# Mutating a minibinder against a Halomarina DUF7344 protein

The target was a DUF7344 domain-containing protein from Halomarina.

Target sequence: MSSQIAASSVFAESSTPSSELVGRVLSDARRRALLRVLDGRTHVLELDRVAELVVAEELDGDWSRFDEERFDCVLVSLYREHLPLLDEAGFVDLDRTENGVFVHPDADLLDRVL

Starting binder sequence: QDRVRRLREIAHRIILENGEFARYPRYDDGDLRYFIYRFAKEHGIRFTDEEIEILVLLIRRLIRRRARR

All structures and outcomes below were computed predictions, and none was tested in the lab.

## Variant 1: R60W and R64H

The starting binder served as the template, meaning the best design so far. On its helix 4, Arg60 hydrogen-bonded to the backbone of target Glu98 and rested against Asn99, while Arg64 formed salt bridges with target Glu46 and Asp48.

With R60W and R64H introduced, binding was predicted to weaken sharply. The model could no longer place the binder reliably. Losing two positive charges beside an acidic surface was a plausible cause, though the mutations' effects could not be separated.

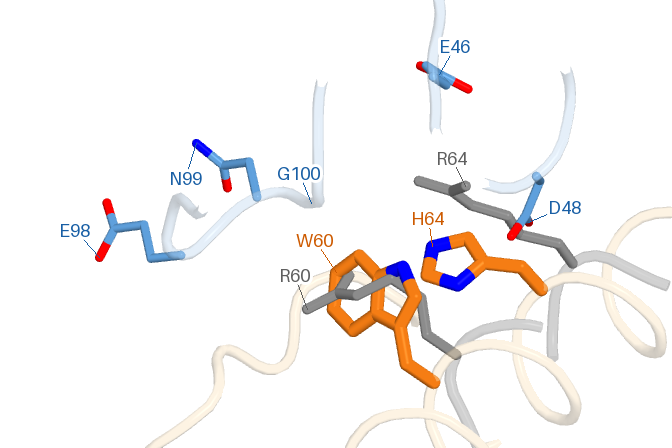
R60W and R64H near target Glu46, Asp48, Glu98 and Asn99, with old side chains gray, new ones orange and target residues blue. Dashes in these pictures mark polar contacts in a single prediction; the text follows the consensus of the predictions, so the two can differ.

## Variant 2: E50Q and L58T

Binder Glu50 made a salt bridge with target Arg80, and binder Leu58 lay against target Asp72. Introducing E50Q and L58T greatly lowered the predicted affinity, leaving no trustworthy complex to inspect. Glutamine removed a charge pair, and threonine is smaller and less suited to a helix than leucine, so either could have been responsible.

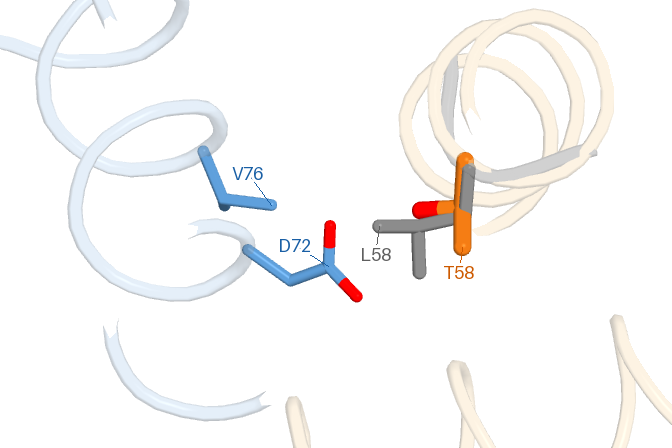
L58T near target Asp72 and Val76, with the variant laid onto the template's pose.

## Variant 3: L57A and R65N

On helix 4, Leu57 touched target Leu47 and Tyr79, and Arg65 paired with target Glu68. Once L57A and R65N were in the sequence, the computed affinity was much lower. The binding geometry became uncertain, perhaps because a hydrophobic contact and a salt bridge were given up together.

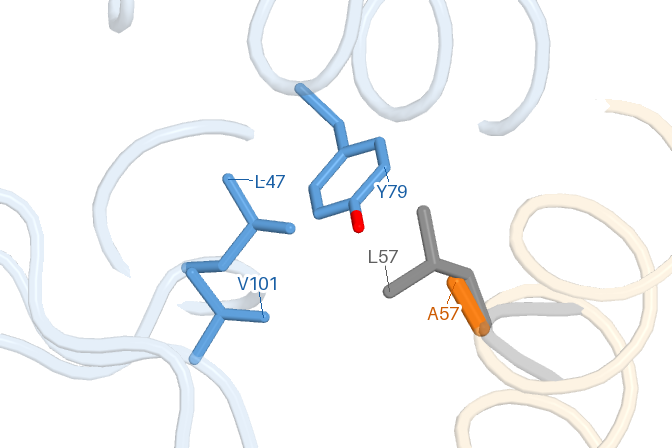
L57A near target Leu47, Tyr79 and Val101, superimposed on the template's pose.

## Variant 4: V4A

Val4, on the binder's first helix, sat against target Cys73 and Val76. Per the model, binding after V4A moved steeply downward, and no dependable binding mode emerged. Alanine lacks only valine's two methyl groups, which suggested that filling this small nonpolar patch mattered a great deal.

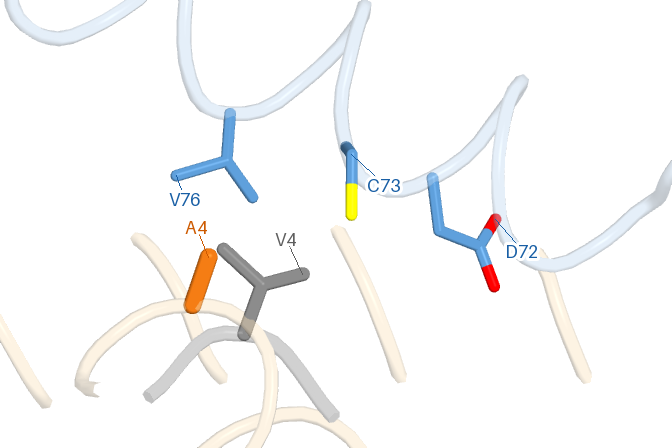
V4A beside target Asp72, Cys73 and Val76.

## Variant 5: D29Q

Asp29, on binder helix 3, touched target Glu98, and their backbones shared a hydrogen bond. Relative to the template, D29Q made a roughly equivalent binder in the prediction, and it was not carried forward.

Gln29 kept both interactions. A hydrogen bond between main-chain atoms needs no particular side chain, which probably explained the tolerance.

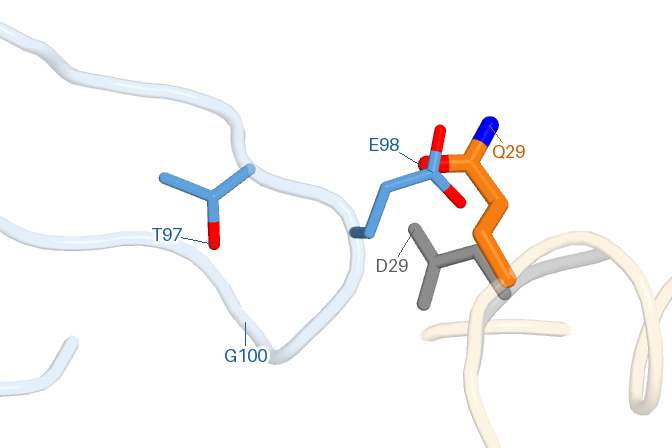
D29Q beside target Thr97, Glu98 and Gly100.

## Variant 6: I54A and R65K

Binder Ile54 nestled against target Val76 and Arg80, while Arg65, farther along helix 4, bridged to target Glu68. With I54A and R65K introduced, predicted binding weakened drastically, and the binder's position was unresolved. Since lysine preserved the charge, the lost bulk at position 54 was the likelier culprit, but this pair could not establish that.

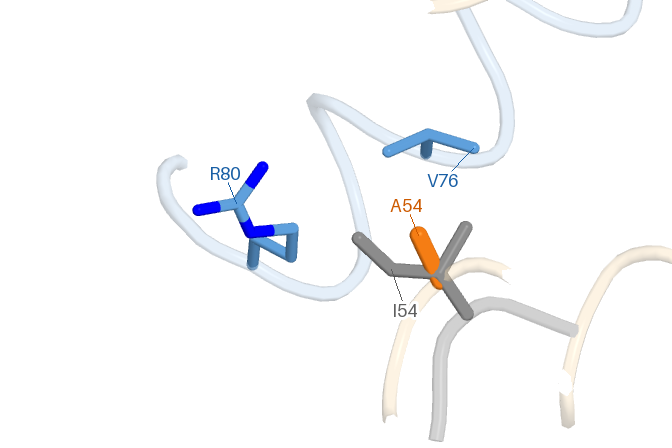
I54A facing target Val76 and Arg80.

## Variant 7: R8Q and I54F

Arg8, on binder helix 1, lay along target Glu69 and Asp72 and formed a salt bridge with the latter. Binder Ile54 contacted target Val76 and Arg80. Introducing R8Q and I54F cut the modelled affinity severely, with no convincing docked arrangement. Glutamine could not replace the charge, and the phenyl ring may have been too large for isoleucine's space.

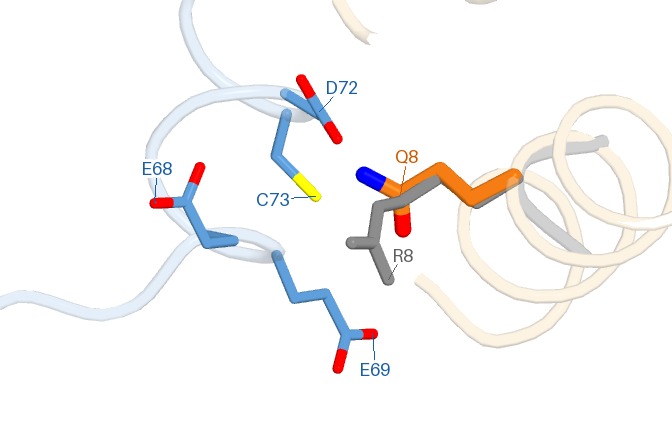
R8Q near target Glu69 and Asp72, with the variant placed in the template's pose.

## Variant 8: I54V

I54V trimmed a single carbon from the binder side chain that met target Val76 and Arg80. Once it was in the sequence, predicted affinity was lower.

Val54 still reached both target residues. The shorter side chain presumably fitted them less snugly, a reminder that keeping the same neighbours does not guarantee equally good packing.

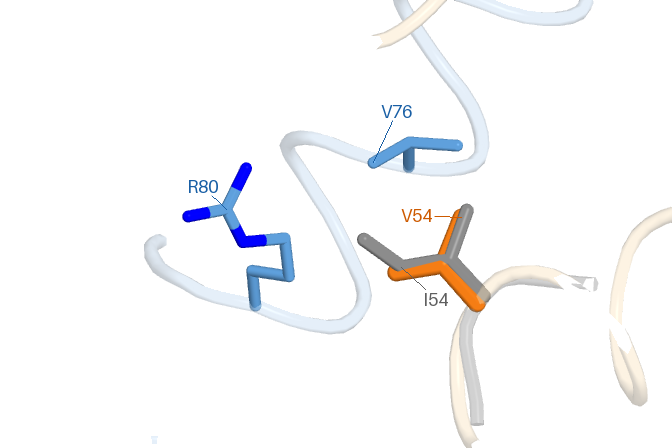
I54V next to target Val76 and Arg80.

## Variant 9: R8K

R8K kept the positive charge where binder Arg8 touched target Glu69 and paired with Asp72. Per the model, binding fell far below the template's, and the complex could not be assigned a reliable structure. Charge alone was apparently insufficient here. Arginine's longer reach and flat guanidinium group, which can donate several hydrogen bonds, may have been needed.

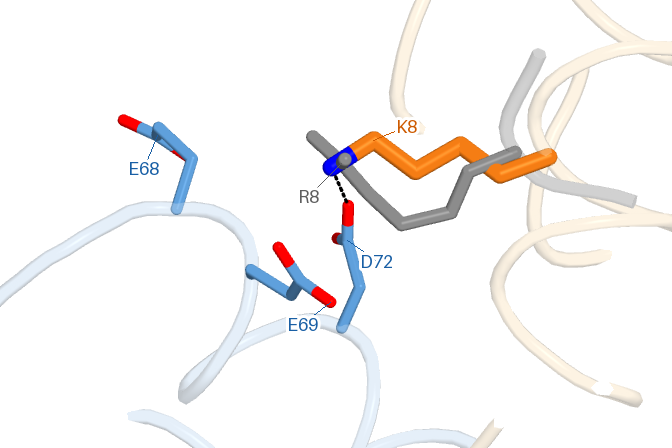
R8K among target Glu68, Glu69 and Asp72.

## Variant 10: V4A and R64K

Binder Val4 covered target Cys73 and Val76, and binder Arg64 paired with target Glu46 and Asp48. Relative to the template, V4A with R64K made a far poorer predicted binder, without a well-defined placement. V4A had been similarly damaging alone, so this variant said little about lysine at position 64.

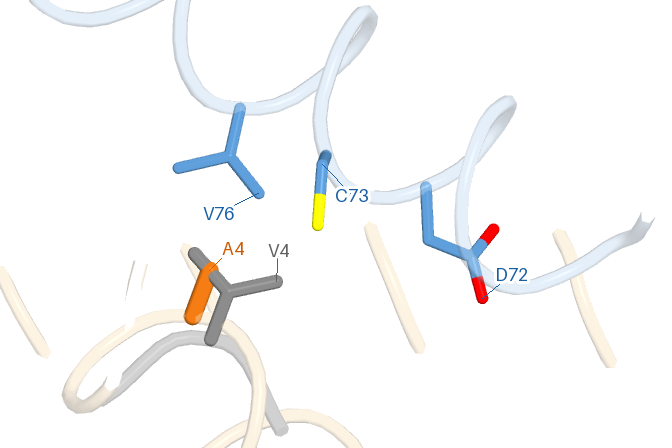
V4A opposite target Asp72, Cys73 and Val76.

## Variant 11: L57D and R60Q

Binder Leu57 leaned on target Leu47 and Tyr79, while binder Arg60 held the target loop at Glu98 and Asn99. With L57D and R60Q introduced, binding was expected to weaken greatly. The model offered no credible interface. Aspartate probably paid a penalty for bringing charge to a nonpolar patch, and glutamine may have lost the hold on the loop.

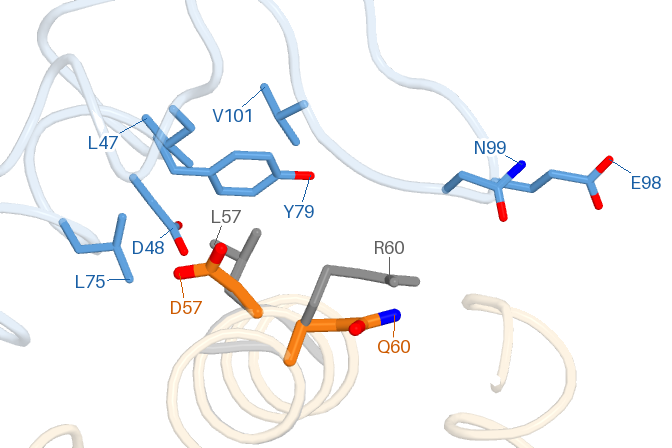
L57D and R60Q near target Leu47, Tyr79, Glu98 and Asn99, overlaid on the template's pose.

## Variant 12: R5N and I54S

Arg5, on binder helix 1, formed a salt bridge with target Glu69, and binder Ile54 rested on target Val76 and Arg80. Introducing R5N and I54S lowered the computed affinity by a wide margin and left the binder's orientation in doubt. A poor result with small, polar serine fitted the other losses at position 54, although removing Arg5's charge could also have contributed.

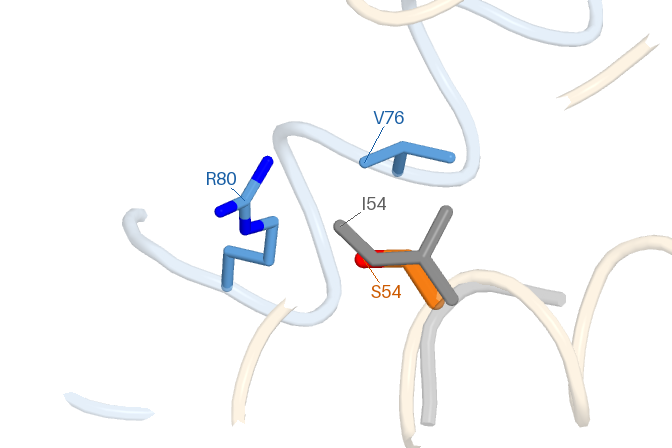
I54S alongside target Val76 and Arg80.

## Variant 13: R60H

R60H changed only the binder arginine that hydrogen-bonded to the target's Glu98 backbone and touched Asn99. Once it was in the sequence, predicted affinity was far lower, and no contacts could be read with confidence. Histidine is shorter and mostly neutral, so it likely could neither reach the loop as arginine did nor complement the nearby acids.

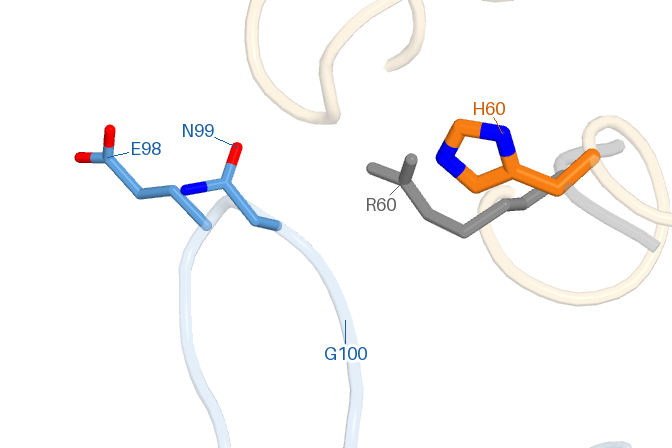
R60H by target Glu98, Asn99 and Gly100.

## Variant 14: D28N

Asp28, in a binder loop, touched target Glu98, putting two negative charges close together. Per the model, binding after D28N moved upward, and this variant became the template.

Asn28 still touched Glu98. Elsewhere, binder Val4 gained a contact with target Asp72, and binder Arg60 gained one with target Gly100. Asparagine has nearly the shape of aspartate without the charge, so relief of repulsion was the simplest explanation.

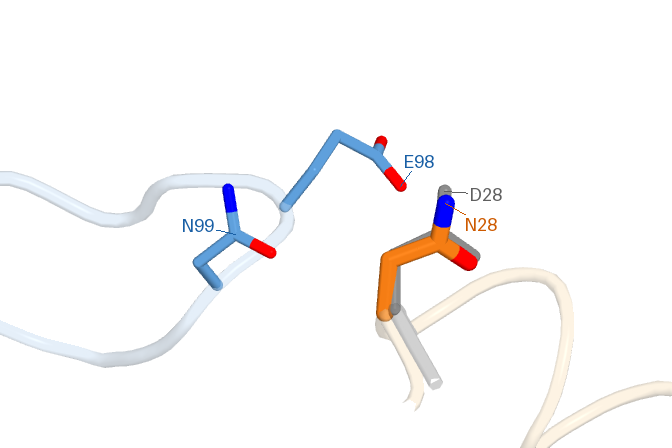
D28N beside target Glu98 and Asn99.

## Variant 15: L57M

In the template carrying D28N, Leu57 still contacted target Leu47 and Tyr79. Relative to that template, L57M made a much poorer binder in the prediction.

Met57 kept target Tyr79 but traded Leu47 for Leu75 and Val76, and the newly gained contacts of binder Val4 and Arg60 disappeared. The longer, unbranched side chain may have nudged the binder out of position, though these modest changes did not fully explain so large a loss.

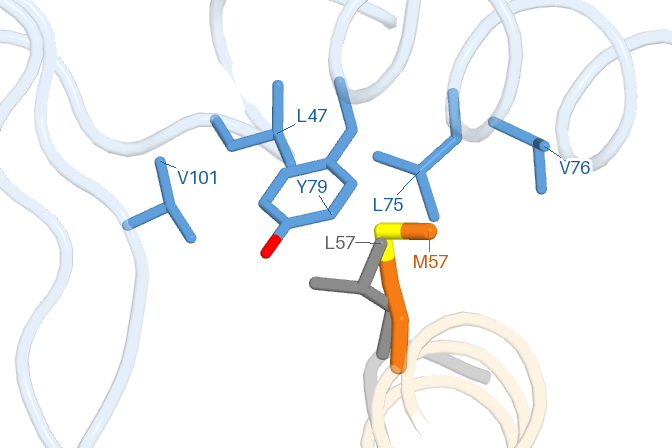
L57M among target Leu47, Leu75, Val76 and Tyr79.

## Variant 16: R61Q and R64Y

Arg61, on binder helix 4, formed salt bridges with target Glu68 and Asp72 and touched Phe71. Binder Arg64 paired with target Glu46 and Asp48. With R61Q and R64Y introduced, predicted binding stayed about the same, and the template was retained.

Gln61 lay against target Phe71 and Leu75, while Tyr64 found no lasting partner. Binder Val4 lost target Asp72, and binder Arg60 lost its packing against target Asn99 and Gly100. However, binder Arg65 picked up a salt bridge to Asp72, which may have partly compensated. Neither replaced arginine appeared indispensable.

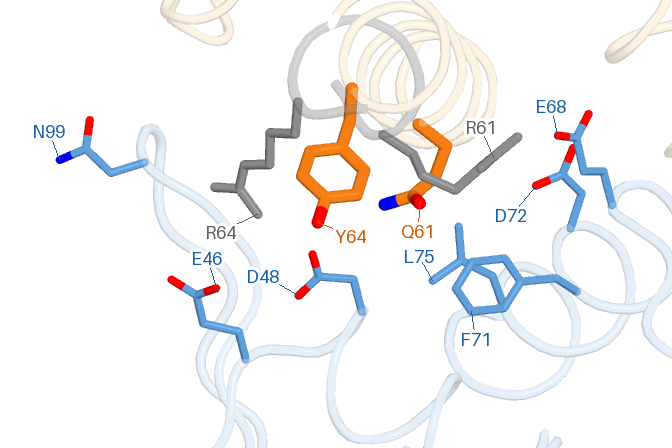
R61Q and R64Y near target Glu46, Asp48, Glu68, Phe71, Asp72 and Leu75.

## Variant 17: R3F and R64K

Arg3, on binder helix 1, sat near another positive charge, target Arg80, while binder Arg64 bridged target Glu46 and Asp48. Introducing R3F and R64K raised the predicted affinity, and both joined D28N in the template.

Phe3 rested against target Arg80, Lys64 preserved both salt bridges, and binder Ile54 now also reached target Tyr79. Exchanging repulsion for an aromatic ring, which can stack favorably with arginine, was a plausible source of the gain, but neither mutation was tested alone.

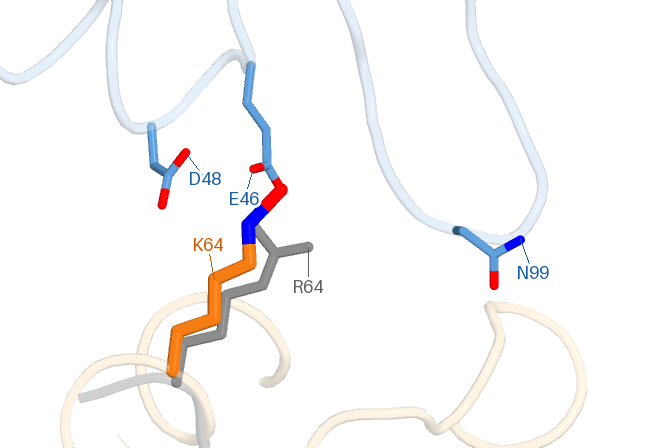
R64K near target Glu46, Asp48 and Asn99.

## Variant 18: E50K and L58H

Binder Glu50 paired with target Arg80, and binder Leu58 bordered target Asp72. Once E50K and L58H were in the sequence, modelled affinity was much lower, with no clear bound arrangement. Lysine probably turned attraction to Arg80 into repulsion, and the polar histidine ring may have fitted leucine's space badly. As in variant 2, the two positions could not be judged separately.

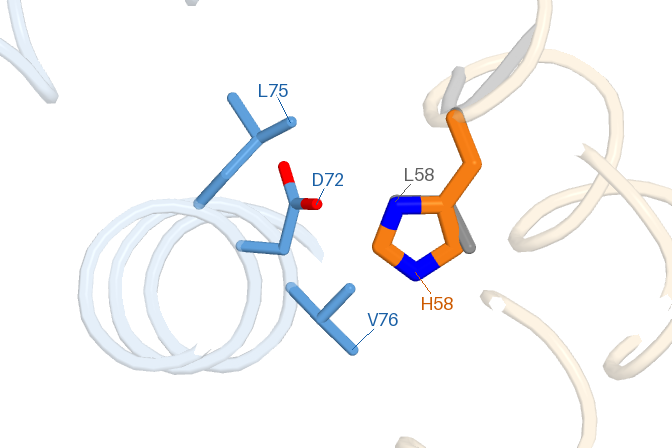
L58H near target Asp72, Leu75 and Val76, with the variant aligned to the template's pose.

## Variant 19: L57V and R61A

Binder Leu57 touched target Leu47 and Tyr79. Binder Arg61 paired with target Glu68 and Asp72 and lay across Phe71 and Leu75. Per the model, binding after L57V and R61A moved upward, making this the new template.

Val57 kept both of leucine's partners and added target Leu75, whereas Ala61 only grazed target Asp48, Phe71 and Leu75. Binder Leu58 gained target Val76, Arg60 hydrogen-bonded to the target's Asn99 backbone, and Lys64 settled against target Asp48. Binder Val4 lost target Asp72, and Glu50 kept only its salt bridge to target Arg80. The two smaller side chains may together have let helix 4 sit closer.

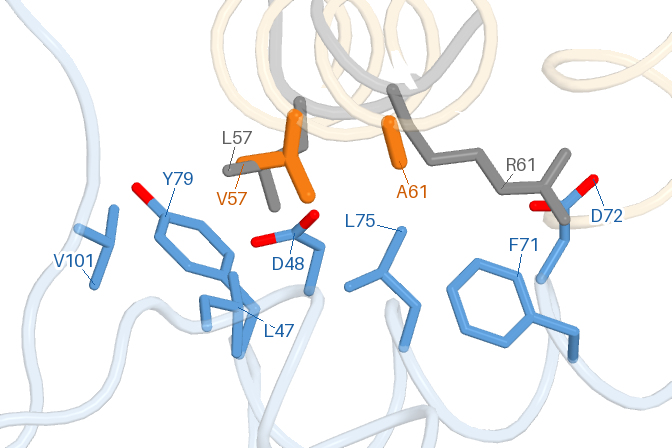
L57V and R61A among target Leu47, Asp48, Phe71, Leu75 and Tyr79.

## The design with R3F, D28N, L57V, R61A and R64K

Variant 19 was the best overall. It was predicted to bind far better than the starting design, and its interface was modelled with confidence.

Final binder sequence: QDFVRRLREIAHRIILENGEFARYPRYNDGDLRYFIYRFAKEHGIRFTDEEIEILVVLIRALIKRRARR

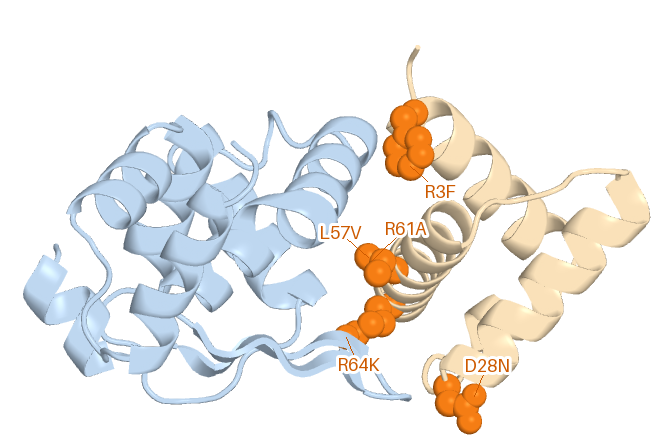
The whole final complex, with the target pale blue, the binder pale orange and side chains that differ from the start as orange spheres.

## What the predictions favored

The predictions favored closely fitted, branched hydrophobic side chains over target Leu47, Cys73, Leu75, Val76 and Tyr79. Binder Val4 and Ile54 had the clearest support, since shrinking either alone hurt. Position 57 accepted leucine, or valine together with Ala61, but not methionine. Leu58 lay on the same face, though it was only ever changed with Glu50.

Around that core, the target's acidic surface favored positive binder residues. Arg8 could not be exchanged for lysine, nor Arg60 for histidine. Binder Arg5, Lys64, Arg65, Arg68 and Arg69 supplied further salt bridges in the final model, but not every such bridge was essential, as positions 61 and 64 tolerated neutral residues together.

Finally, the better designs avoided like charges at close range. They had neutral Asn28 in the binder loop near target Glu98, and binder Phe3 and Glu50 beside target Arg80. The changes to avoid were trimming Val4 or Ile54, shortening Arg8 or Arg60, and probably putting polar side chains into the hydrophobic core.